Side-chain swaps in a minibinder against a Saprospiraceae NTPase

The surface that the binder covers on this NTPase, from a Saprospiraceae bacterium, consists of a largely hydrophobic helix face, the strands beside it and a polar, partly acidic rim. The 89-residue minibinder lays its second and third helices across this patch. All structures and effects described here come from computation, not from experiment.

Target sequence: MAIYVLTGEIGSGKTTALFNEIKGQINIGGFLSPVKNQIRQFYFIRNGLYMPMEQLGEHYNTDLVVGKYIFDSKAFNLAKVQFALDWDSSLDLLVLDEFGPLEFKNQGLLPELNPYLKAAQENTKQNMLIVVRNTLMESFAKLYAVNQIIYKEDVSDFFRKVLG

Starting binder: DDDDDDDDDEMFDKLFEEVEEEFDEFMEENGIEIDDRIRRVIKLLRKFLKELMDYNGDSGDPEDQYKEMRQMMKHEIRGYFQRRIRRQQ

Predicted structure:
Amino acid sequence: MAIYVLTGEIGSGKTTALFNEIKGQINIGGFLSPVKNQIRQFYFIRNGLYMPMEQLGEHYNTDLVVGKYIFDSKAFNLAKVQFALDWDSSLDLLVLDEFGPLEFKNQGLLPELNPYLKAAQENTKQNMLIVVRNTLMESFAKLYAVNQIIYKEDVSDFFRKVLG
Amino acid sequence: DDDDDDDDDEMFDKLFEEVEEEFDEFMEENGIEIDDRIRRVIKLLRKFLKELMDYNGDSGDPEDQYKEMRQMMKHEIRGYFQRRIRRQQ
Repeated sequence: MAIYVLTGEIGSGKTTALFNEIKGQINIGGFLSPVKNQIRQFYFIRNGLYMPMEQLGEHYNTDLVVGKYIFDSKAFNLAKVQFALDWDSSLDLLVLDEFGPLEFKNQGLLPELNPYLKAAQENTKQNMLIVVRNTLMESFAKLYAVNQIIYKEDVSDFFRKVLG
Repeated sequence: DDDDDDDDDEMFDKLFEEVEEEFDEFMEENGIEIDDRIRRVIKLLRKFLKELMDYNGDSGDPEDQYKEMRQMMKHEIRGYFQRRIRRQQ
């Protein structure tokens, strides 16, 4: 029981590999971050909903900003509530795609998901697979104890091990 | 606007009543006791559906939105208890 990290370069196909492994599974929760219609989405694994997490264009509210990207705070609220629901739902694996620049600023999925990450690293019987970019891995490892780092090529074997 | 908000809240509350009835039936059929974790799941599901309704706003056909919310609630509850039953076996 631990935090596992899937890492790699931006655009290395990590989300696609995860998508291929979650099909038909009923014991996996959390979310993926695919690009659909040129907009990055939350894809909630248990209910199949897509929710745009970023917007291009003008915004008139207090949405989250990282560089040129404007993130939809309402979509992040949904993701946080869905993750909390999944945590209490006795699932074999929770996937968090991606822990990135917002989260390192204590924004986006944090601080609300931090207690779940802390509980998972302390061997609470809940496995988590967290996607973290190569360039952020050192910073992530300073925040959380990581049981194993895997790459895209390891994803199929990892899912077989955890769900098997 | 205020009158429309009241109608949405009433539909939301009725949806939870239906979920509670299905929950009670499922629990009775499978001999499962209600505990604090199940109560947290129900509370979080209510919160998720409320946030989803607020995210969608007034766009789209209200009846279709209600159907989708109801289907999501039933899916979550059945899935949760199917996983619990499987672990008891």

Each step alters the template, meaning the best design so far, and is judged against it. Swapped residues always belong to the binder.

1. Leu45→Met/Phe48→Ile/Tyr80→Glu/Arg83→Lys. Leu45 rests on the target's Leu85, and Phe48 lies among its Phe44, Leu49, Leu78, Val81 and Gln82. Tyr80 grazes target Asp88, while Arg83 hydrogen-bonds to the backbone of target Ser89. Computed binding falls sharply, and the variant cannot be placed reliably. Losing the Phe48 ring is a plausible cause, but the swaps cannot be separated.

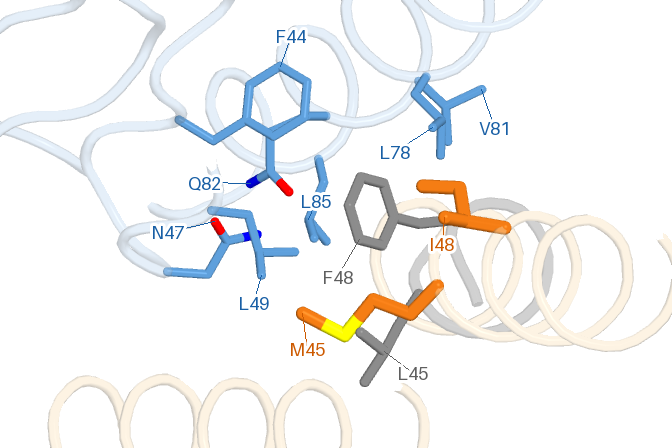
Phe48→Ile and Leu45→Met overlaid on the template's pose near target Phe44, Leu78, Val81 and Leu85, with old side chains gray, new ones orange and target residues blue. These views use one predicted model apiece and draw its polar contacts as dashes; the text goes by what most predictions agree on, which may be fewer bonds.

2. Asp7→Tyr/Arg37→Gln/Ser59→Lys/Tyr80→Phe. Arg37 hydrogen-bonds to the target's Ser90 and Tyr80 skims its Asp88, whereas Asp7 and Ser59 have no lasting partner. The variant far outperforms the template in silico and replaces it. Gln37 keeps the Ser90 bond and adds one to the backbone of target Asp88, and Phe80 settles against target Ser89. Tyr7 and Lys59 stay out of contact, and binder Glu76 loses its salt bridge to target Arg46. A closer fit at the rim may explain the gain, though no swap can be credited alone.

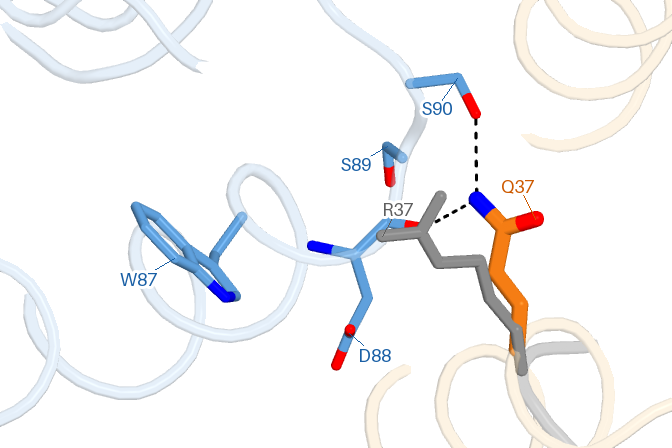
Arg37→Gln beside target Asp88, Ser89 and Ser90.

3. Phe48→Ile/Phe80→Arg/Arg84→Ile/Arg87→Met. Phe48 meets the target's Leu78, Val81 and Gln82, and Phe80 its Ser89. Arg84 is free, while Arg87 bonds to the backbone of target Ser90 and Leu91 and pairs with Asp92. Together the swaps are predicted to destabilize the complex greatly. The binder shifts, Ile48 retains only Val81, and Met87 and Gln37 lose the rim. Arg80 bonds to target Leu85 and Ser89 but approaches the like charge of Arg46. Poorer filling at position 48 probably contributes.

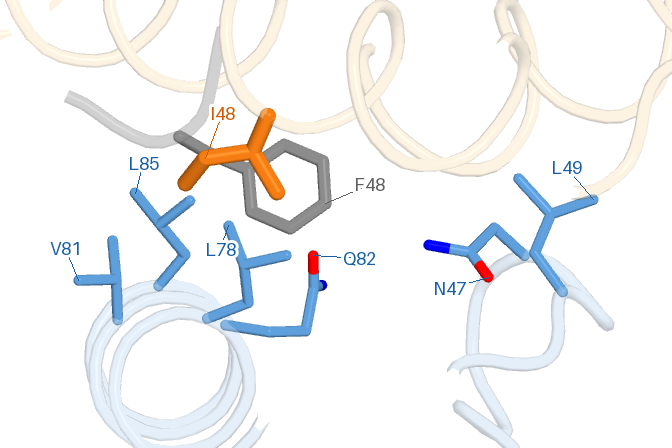
Phe48→Ile with target Leu78, Val81 and Gln82.

4. Leu44→Ile/Asp64→Glu/Met72→Ile/Arg87→Leu. Leu44 covers the target's Ala84 and Leu85, Met72 touches its Asn47 and Leu49, and Arg87 holds the loop at its Ser90. Asp64 has no partner. Computed binding goes down. Ile44 keeps its neighbours and adds target Asp88, but Ile72 loses Asn47, Leu87 only brushes Ser90, and binder Arg83 gives up backbone bonds to target Ile26 and Ser89. These losses may outweigh new contacts made by binder Tyr55 and His75.

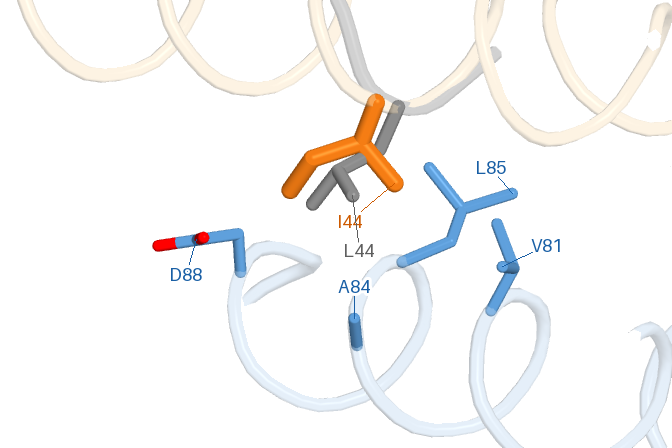
Leu44→Ile near target Ala84, Leu85 and Asp88.

5. Leu52→Trp. This leucine, on the second helix, nestles against the target's Leu49 and Leu78. The variant underperforms badly in silico. Despite its size, tryptophan makes only glancing contact with target Met51 and Leu78, which suggests that the rigid indole cannot enter the space that leucine fills.

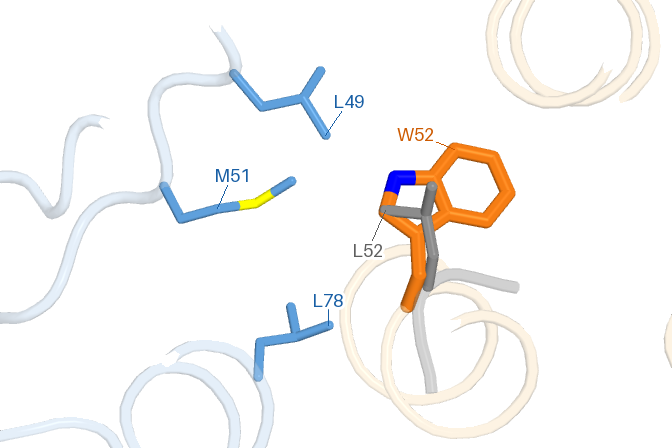
Leu52→Trp among target Leu49, Met51 and Leu78.

6. Glu76→Arg. The glutamate, on the third helix, sits close to another negative charge, the target's Asp86. The swap is predicted to stabilize the complex, and this variant becomes the template. Arg76 forms a salt bridge with Asp86, hydrogen-bonds to target Asn47 and lies against target Leu85. Turning a repulsion into an attraction is the likely reason, helped by a long side chain that also offers nonpolar surface.

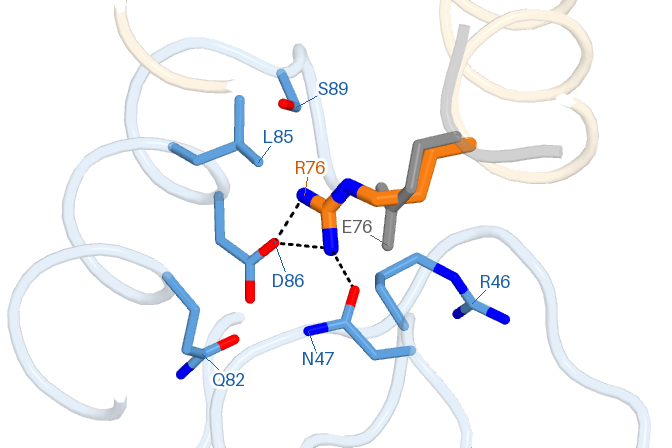
Glu76→Arg with target Asn47, Leu85 and Asp86.

7. Leu45→Lys/Phe48→Tyr/Glu51→Pro/Asp54→Pro. Leu45 touches the target's Leu85, and Phe48 sits between its Phe44, Asn47, Leu78, Val81 and Gln82. Glu51 just reaches target Leu78, and Asp54 makes no contact. Computed binding drops steeply, leaving no trustworthy model of the complex. Prolines tend to break helices, and a charge or hydroxyl is costly to bury, so any of these swaps could be responsible.

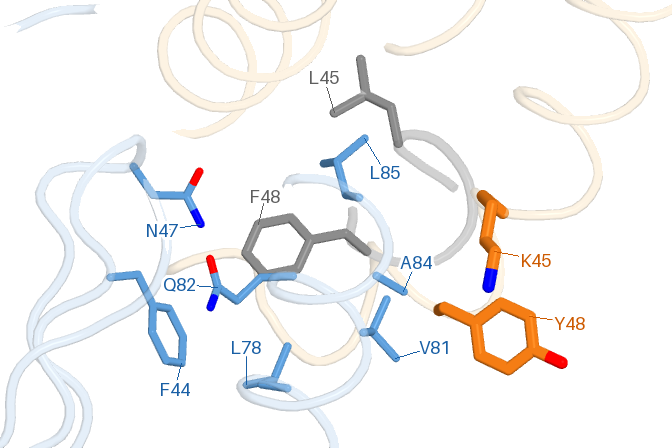
Phe48→Tyr and Leu45→Lys overlaid on the template's pose near target Phe44, Val81 and Leu85.

8. Met73→Val/Arg76→Gly/Arg87→Leu/Gln88→Ala. Arg76 pairs with the target's Asp86 and Arg87 with its Asp92, while Met73 and Gln88 have no steady partners. In silico the variant underperforms by a wide margin, and its position on the target is uncertain. Glycine removes the side chain that reached Asp86 and may also loosen the third helix, though its share of the loss is unknown.

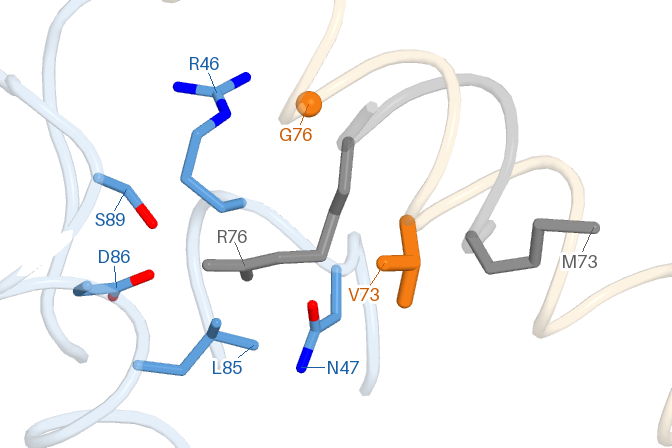
Arg76→Gly and Met73→Val overlaid on the template's pose near target Asn47, Leu85 and Asp86.

9. Leu44→His/Tyr55→Glu/Arg83→Gln/Arg87→His. Leu44 lies over the target's Ala84 and Leu85, and Tyr55 over its Met51, Lys74 and Leu78. Arg83 bonds to the backbone of target Ile26, Ser89 and Ser90, with Arg87 on the same rim. The predicted destabilization is severe, and no dependable pose emerges. Polar groups replace hydrophobic cover while the rim arginines give way to shorter residues, probably weakening both regions at once.

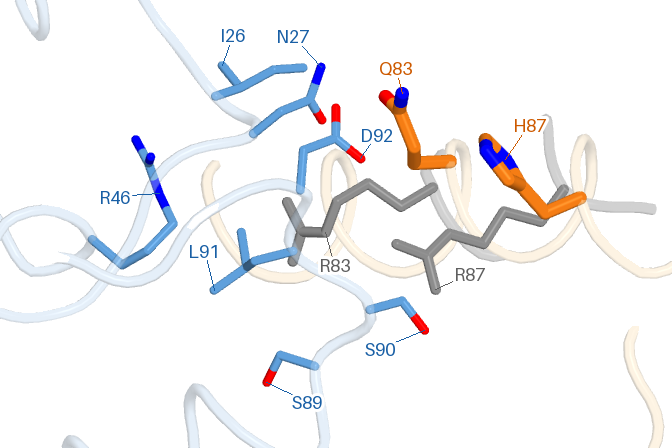
Arg83→Gln and Arg87→His overlaid on the template's pose near target Ile26, Ser89, Ser90 and Asp92.

10. Arg87→Leu. Near the end of the third helix, this arginine bonds to the backbone of the target's Ser90 and Leu91 and forms a salt bridge with its Asp92. Computed binding is essentially unchanged, and the template is kept. Leu87 merely skims Ser90, so the lost bonds appear to be worth little, perhaps because water competes for them. The declines in steps 4 and 8 therefore probably owe more to their other swaps.

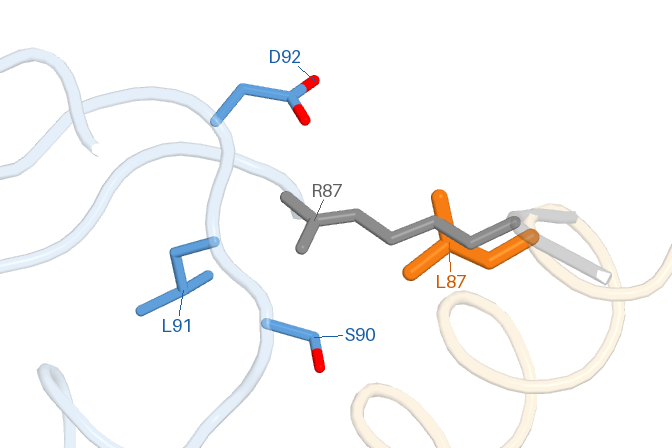
Arg87→Leu beside target Ser90, Leu91 and Asp92.

11. Phe48→Leu. The ring spans the target's helix at Leu78, Val81 and Gln82 and reaches its Phe44 and Asn47. With this swap alone, computed binding plunges and the binder can no longer be positioned with confidence. Leucine is also hydrophobic, so the site seems to need the size and flat shape of phenylalanine. That would also fit the results with isoleucine in steps 1 and 3.

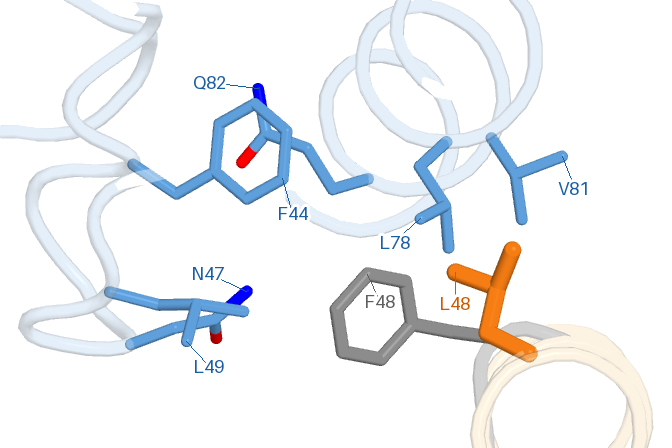
Phe48→Leu overlaid on the template's pose among target Phe44, Leu78, Val81 and Gln82.

12. Arg86→Gln. Like its neighbour Arg87, this arginine forms a salt bridge with the target's Asp92. The variant underperforms in silico. Gln86, shorter and neutral, finds no steady partner, which suggests that this charge pair matters more than the one removed in step 10.

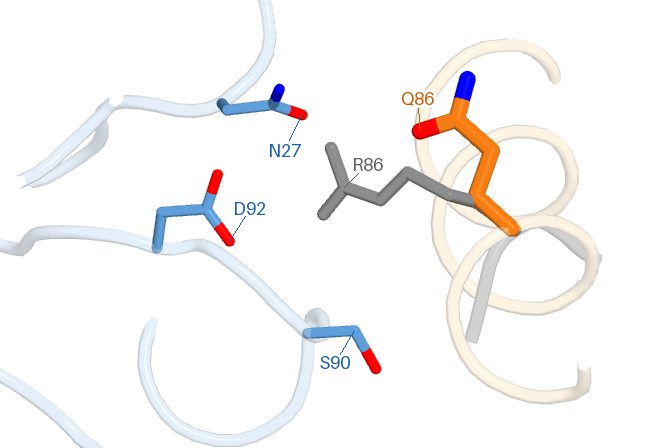
Arg86→Gln near target Asn27, Ser90 and Asp92.

13. Arg40→Phe/Lys47→Asp/Tyr55→Phe/Arg86→Phe. Arg40 pairs with the target's Asp88 and Arg86 with its Asp92. Lys47 leans on target Val81, and Tyr55 on target Met51, Lys74 and Leu78. The set is predicted to destabilize the complex strongly, and the model gives no reliable placement. Stripping positive charge from a binder facing an acidic rim is a likely cause, and the effect of removing the Tyr55 hydroxyl cannot be read separately.

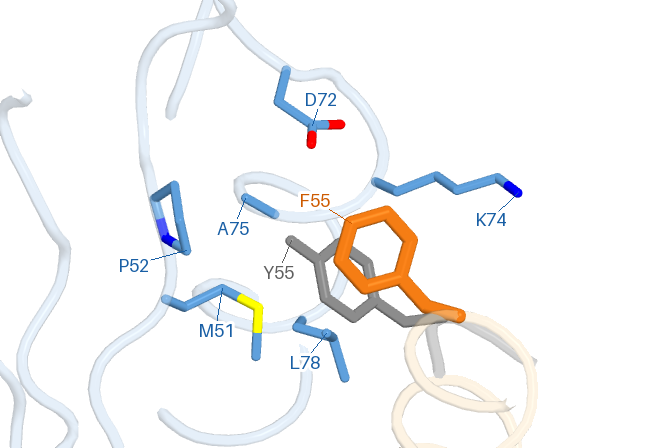
Tyr55→Phe overlaid on the template's pose near target Met51, Lys74 and Leu78.

14. Arg86→Tyr. The arginine's partner is again the target's Asp92. Computed binding declines. Tyr86 makes no lasting contact, although it is large and can donate a hydrogen bond. Since glutamine fares similarly, positive charge is probably what this position supplies.

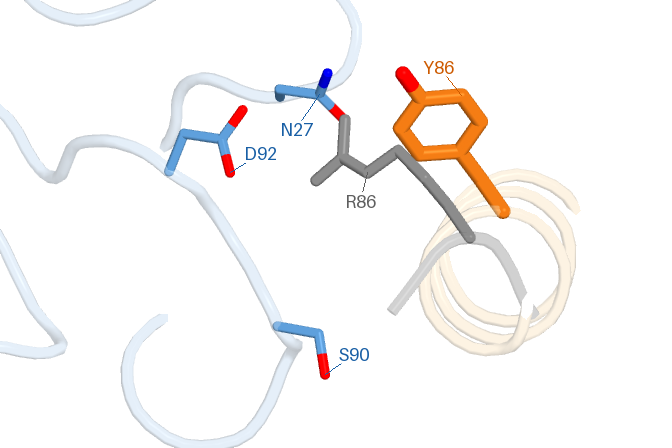
Arg86→Tyr near target Asn27, Ser90 and Asp92.

15. Lys47→Glu/Phe48→Leu/Met72→Leu/Arg87→Lys. Lys47 and Phe48 both touch the target's Val81, with the ring extending to its Phe44 and Leu78. Met72 meets target Asn47, and Arg87 the loop around target Ser90. The variant falls far short of the template in silico and has no well-defined pose. Phe48→Leu did as much by itself in step 11, so little can be learned about the other swaps.

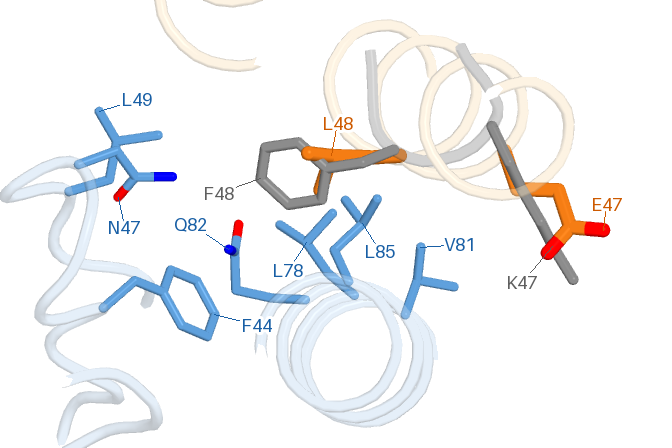
Phe48→Leu and Lys47→Glu with target Phe44, Leu78, Val81 and Gln82.

16. Gln37→Thr/Lys47→Met/Glu51→Ile/Arg76→Ile. Gln37 bonds to the target's Asp88 backbone and Ser90, and Arg76 to its Asn47 and Asp86. Lys47 rests on target Val81, and Glu51 lightly touches target Leu78. Computed binding goes down heavily, with no credible arrangement of the complex. Threonine may be too short to reach the rim, and isoleucine cannot form the Asp86 salt bridge, but neither effect is isolated.

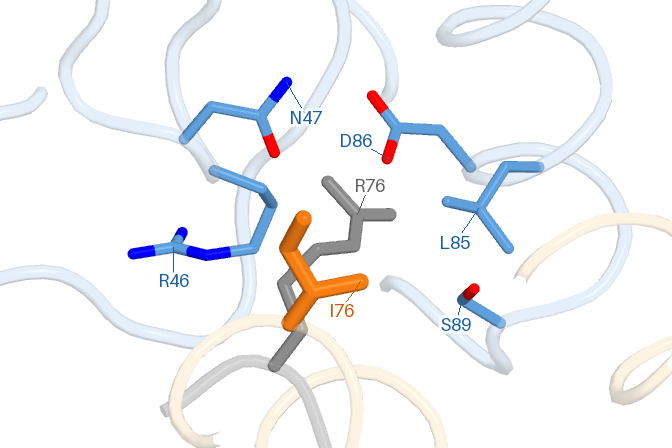
Arg76→Ile overlaid on the template's pose near target Asn47, Leu85 and Asp86.

17. Leu45→Asn/Leu52→Asp/Phe80→Ile/Arg86→Tyr. Leu45 contacts the target's Leu85, Leu52 its Leu49 and Leu78, Phe80 its Ser89, and Arg86 its Asp92. A large destabilization is predicted, and the binder's placement is unresolved. Arg86→Tyr alone cost less, so the additional loss plausibly comes from setting polar side chains against the target's leucines.

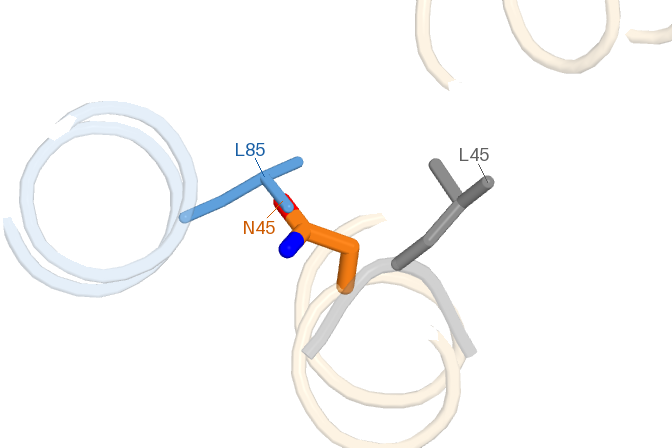
Leu45→Asn overlaid on the template's pose beside target Leu85.

18. Glu68→Lys. This glutamate on the third helix has no steady contact with the target. Computed binding stays about level, and the template stands. Lys68 is likewise unengaged, and a new hydrogen bond from binder Arg86 to target Asn27 brings no evident benefit. Reversing a charge seems to matter little here, where no target residue is close.

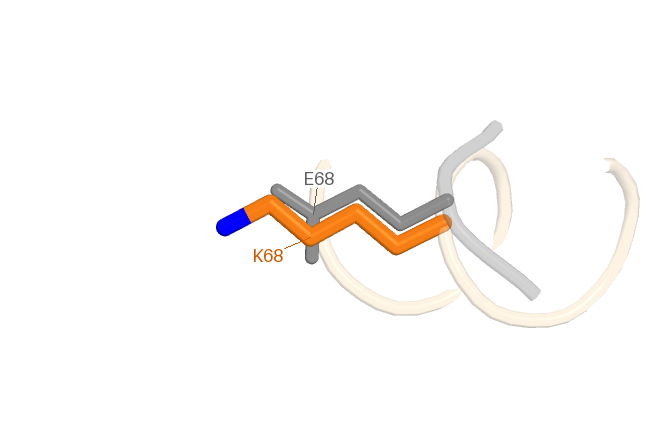
Glu68→Lys, with no target residue near enough to be drawn.

The best design overall is the template from step 6, which carries Asp7→Tyr/Arg37→Gln/Ser59→Lys/Glu76→Arg/Tyr80→Phe. It far outperforms the starting binder in silico, and its interface is modelled with confidence.

Final binder: DDDDDDYDDEMFDKLFEEVEEEFDEFMEENGIEIDDQIRRVIKLLRKFLKELMDYNGDKGDPEDQYKEMRQMMKHRIRGFFQRRIRRQQ

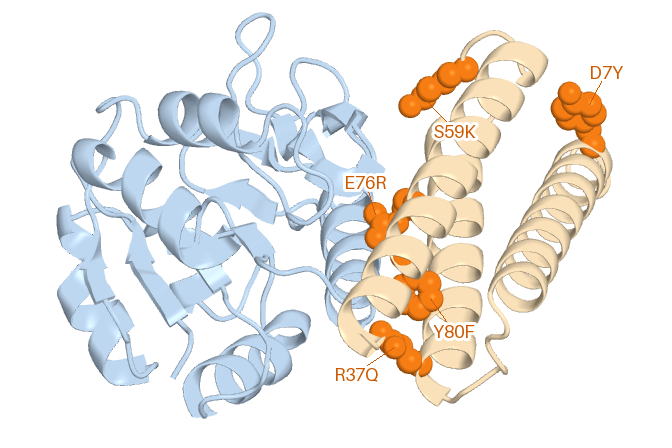
The whole final complex, with the target pale blue, the binder pale orange and the side chains that differ from the start shown as orange spheres.

The predictions favor a closely fitted hydrophobic core on the binder's second helix. Position 48 calls for phenylalanine against the target's Phe44, Leu78, Val81 and Gln82, and position 52 for leucine rather than a bulky ring against its Leu49 and Leu78. Binder Leu44, Leu45 and Tyr55 complete this surface, although they were changed only in combination.

At the rim, the predictions favor arginine at binder position 76, facing target Asp86, and at position 86, facing target Asp92. Gln37 and Phe80 arrived together in a favorable set, and Arg40 and Arg83 make further rim contacts, but none was tested alone. Position 87 tolerates leucine and position 68 lysine. The changes to avoid, on this computed evidence, are shrinking Phe48, enlarging Leu52, placing an acid opposite target Asp86 and neutralizing binder Arg86, and probably also introducing polar side chains or prolines along the hydrophobic stretch of the second helix.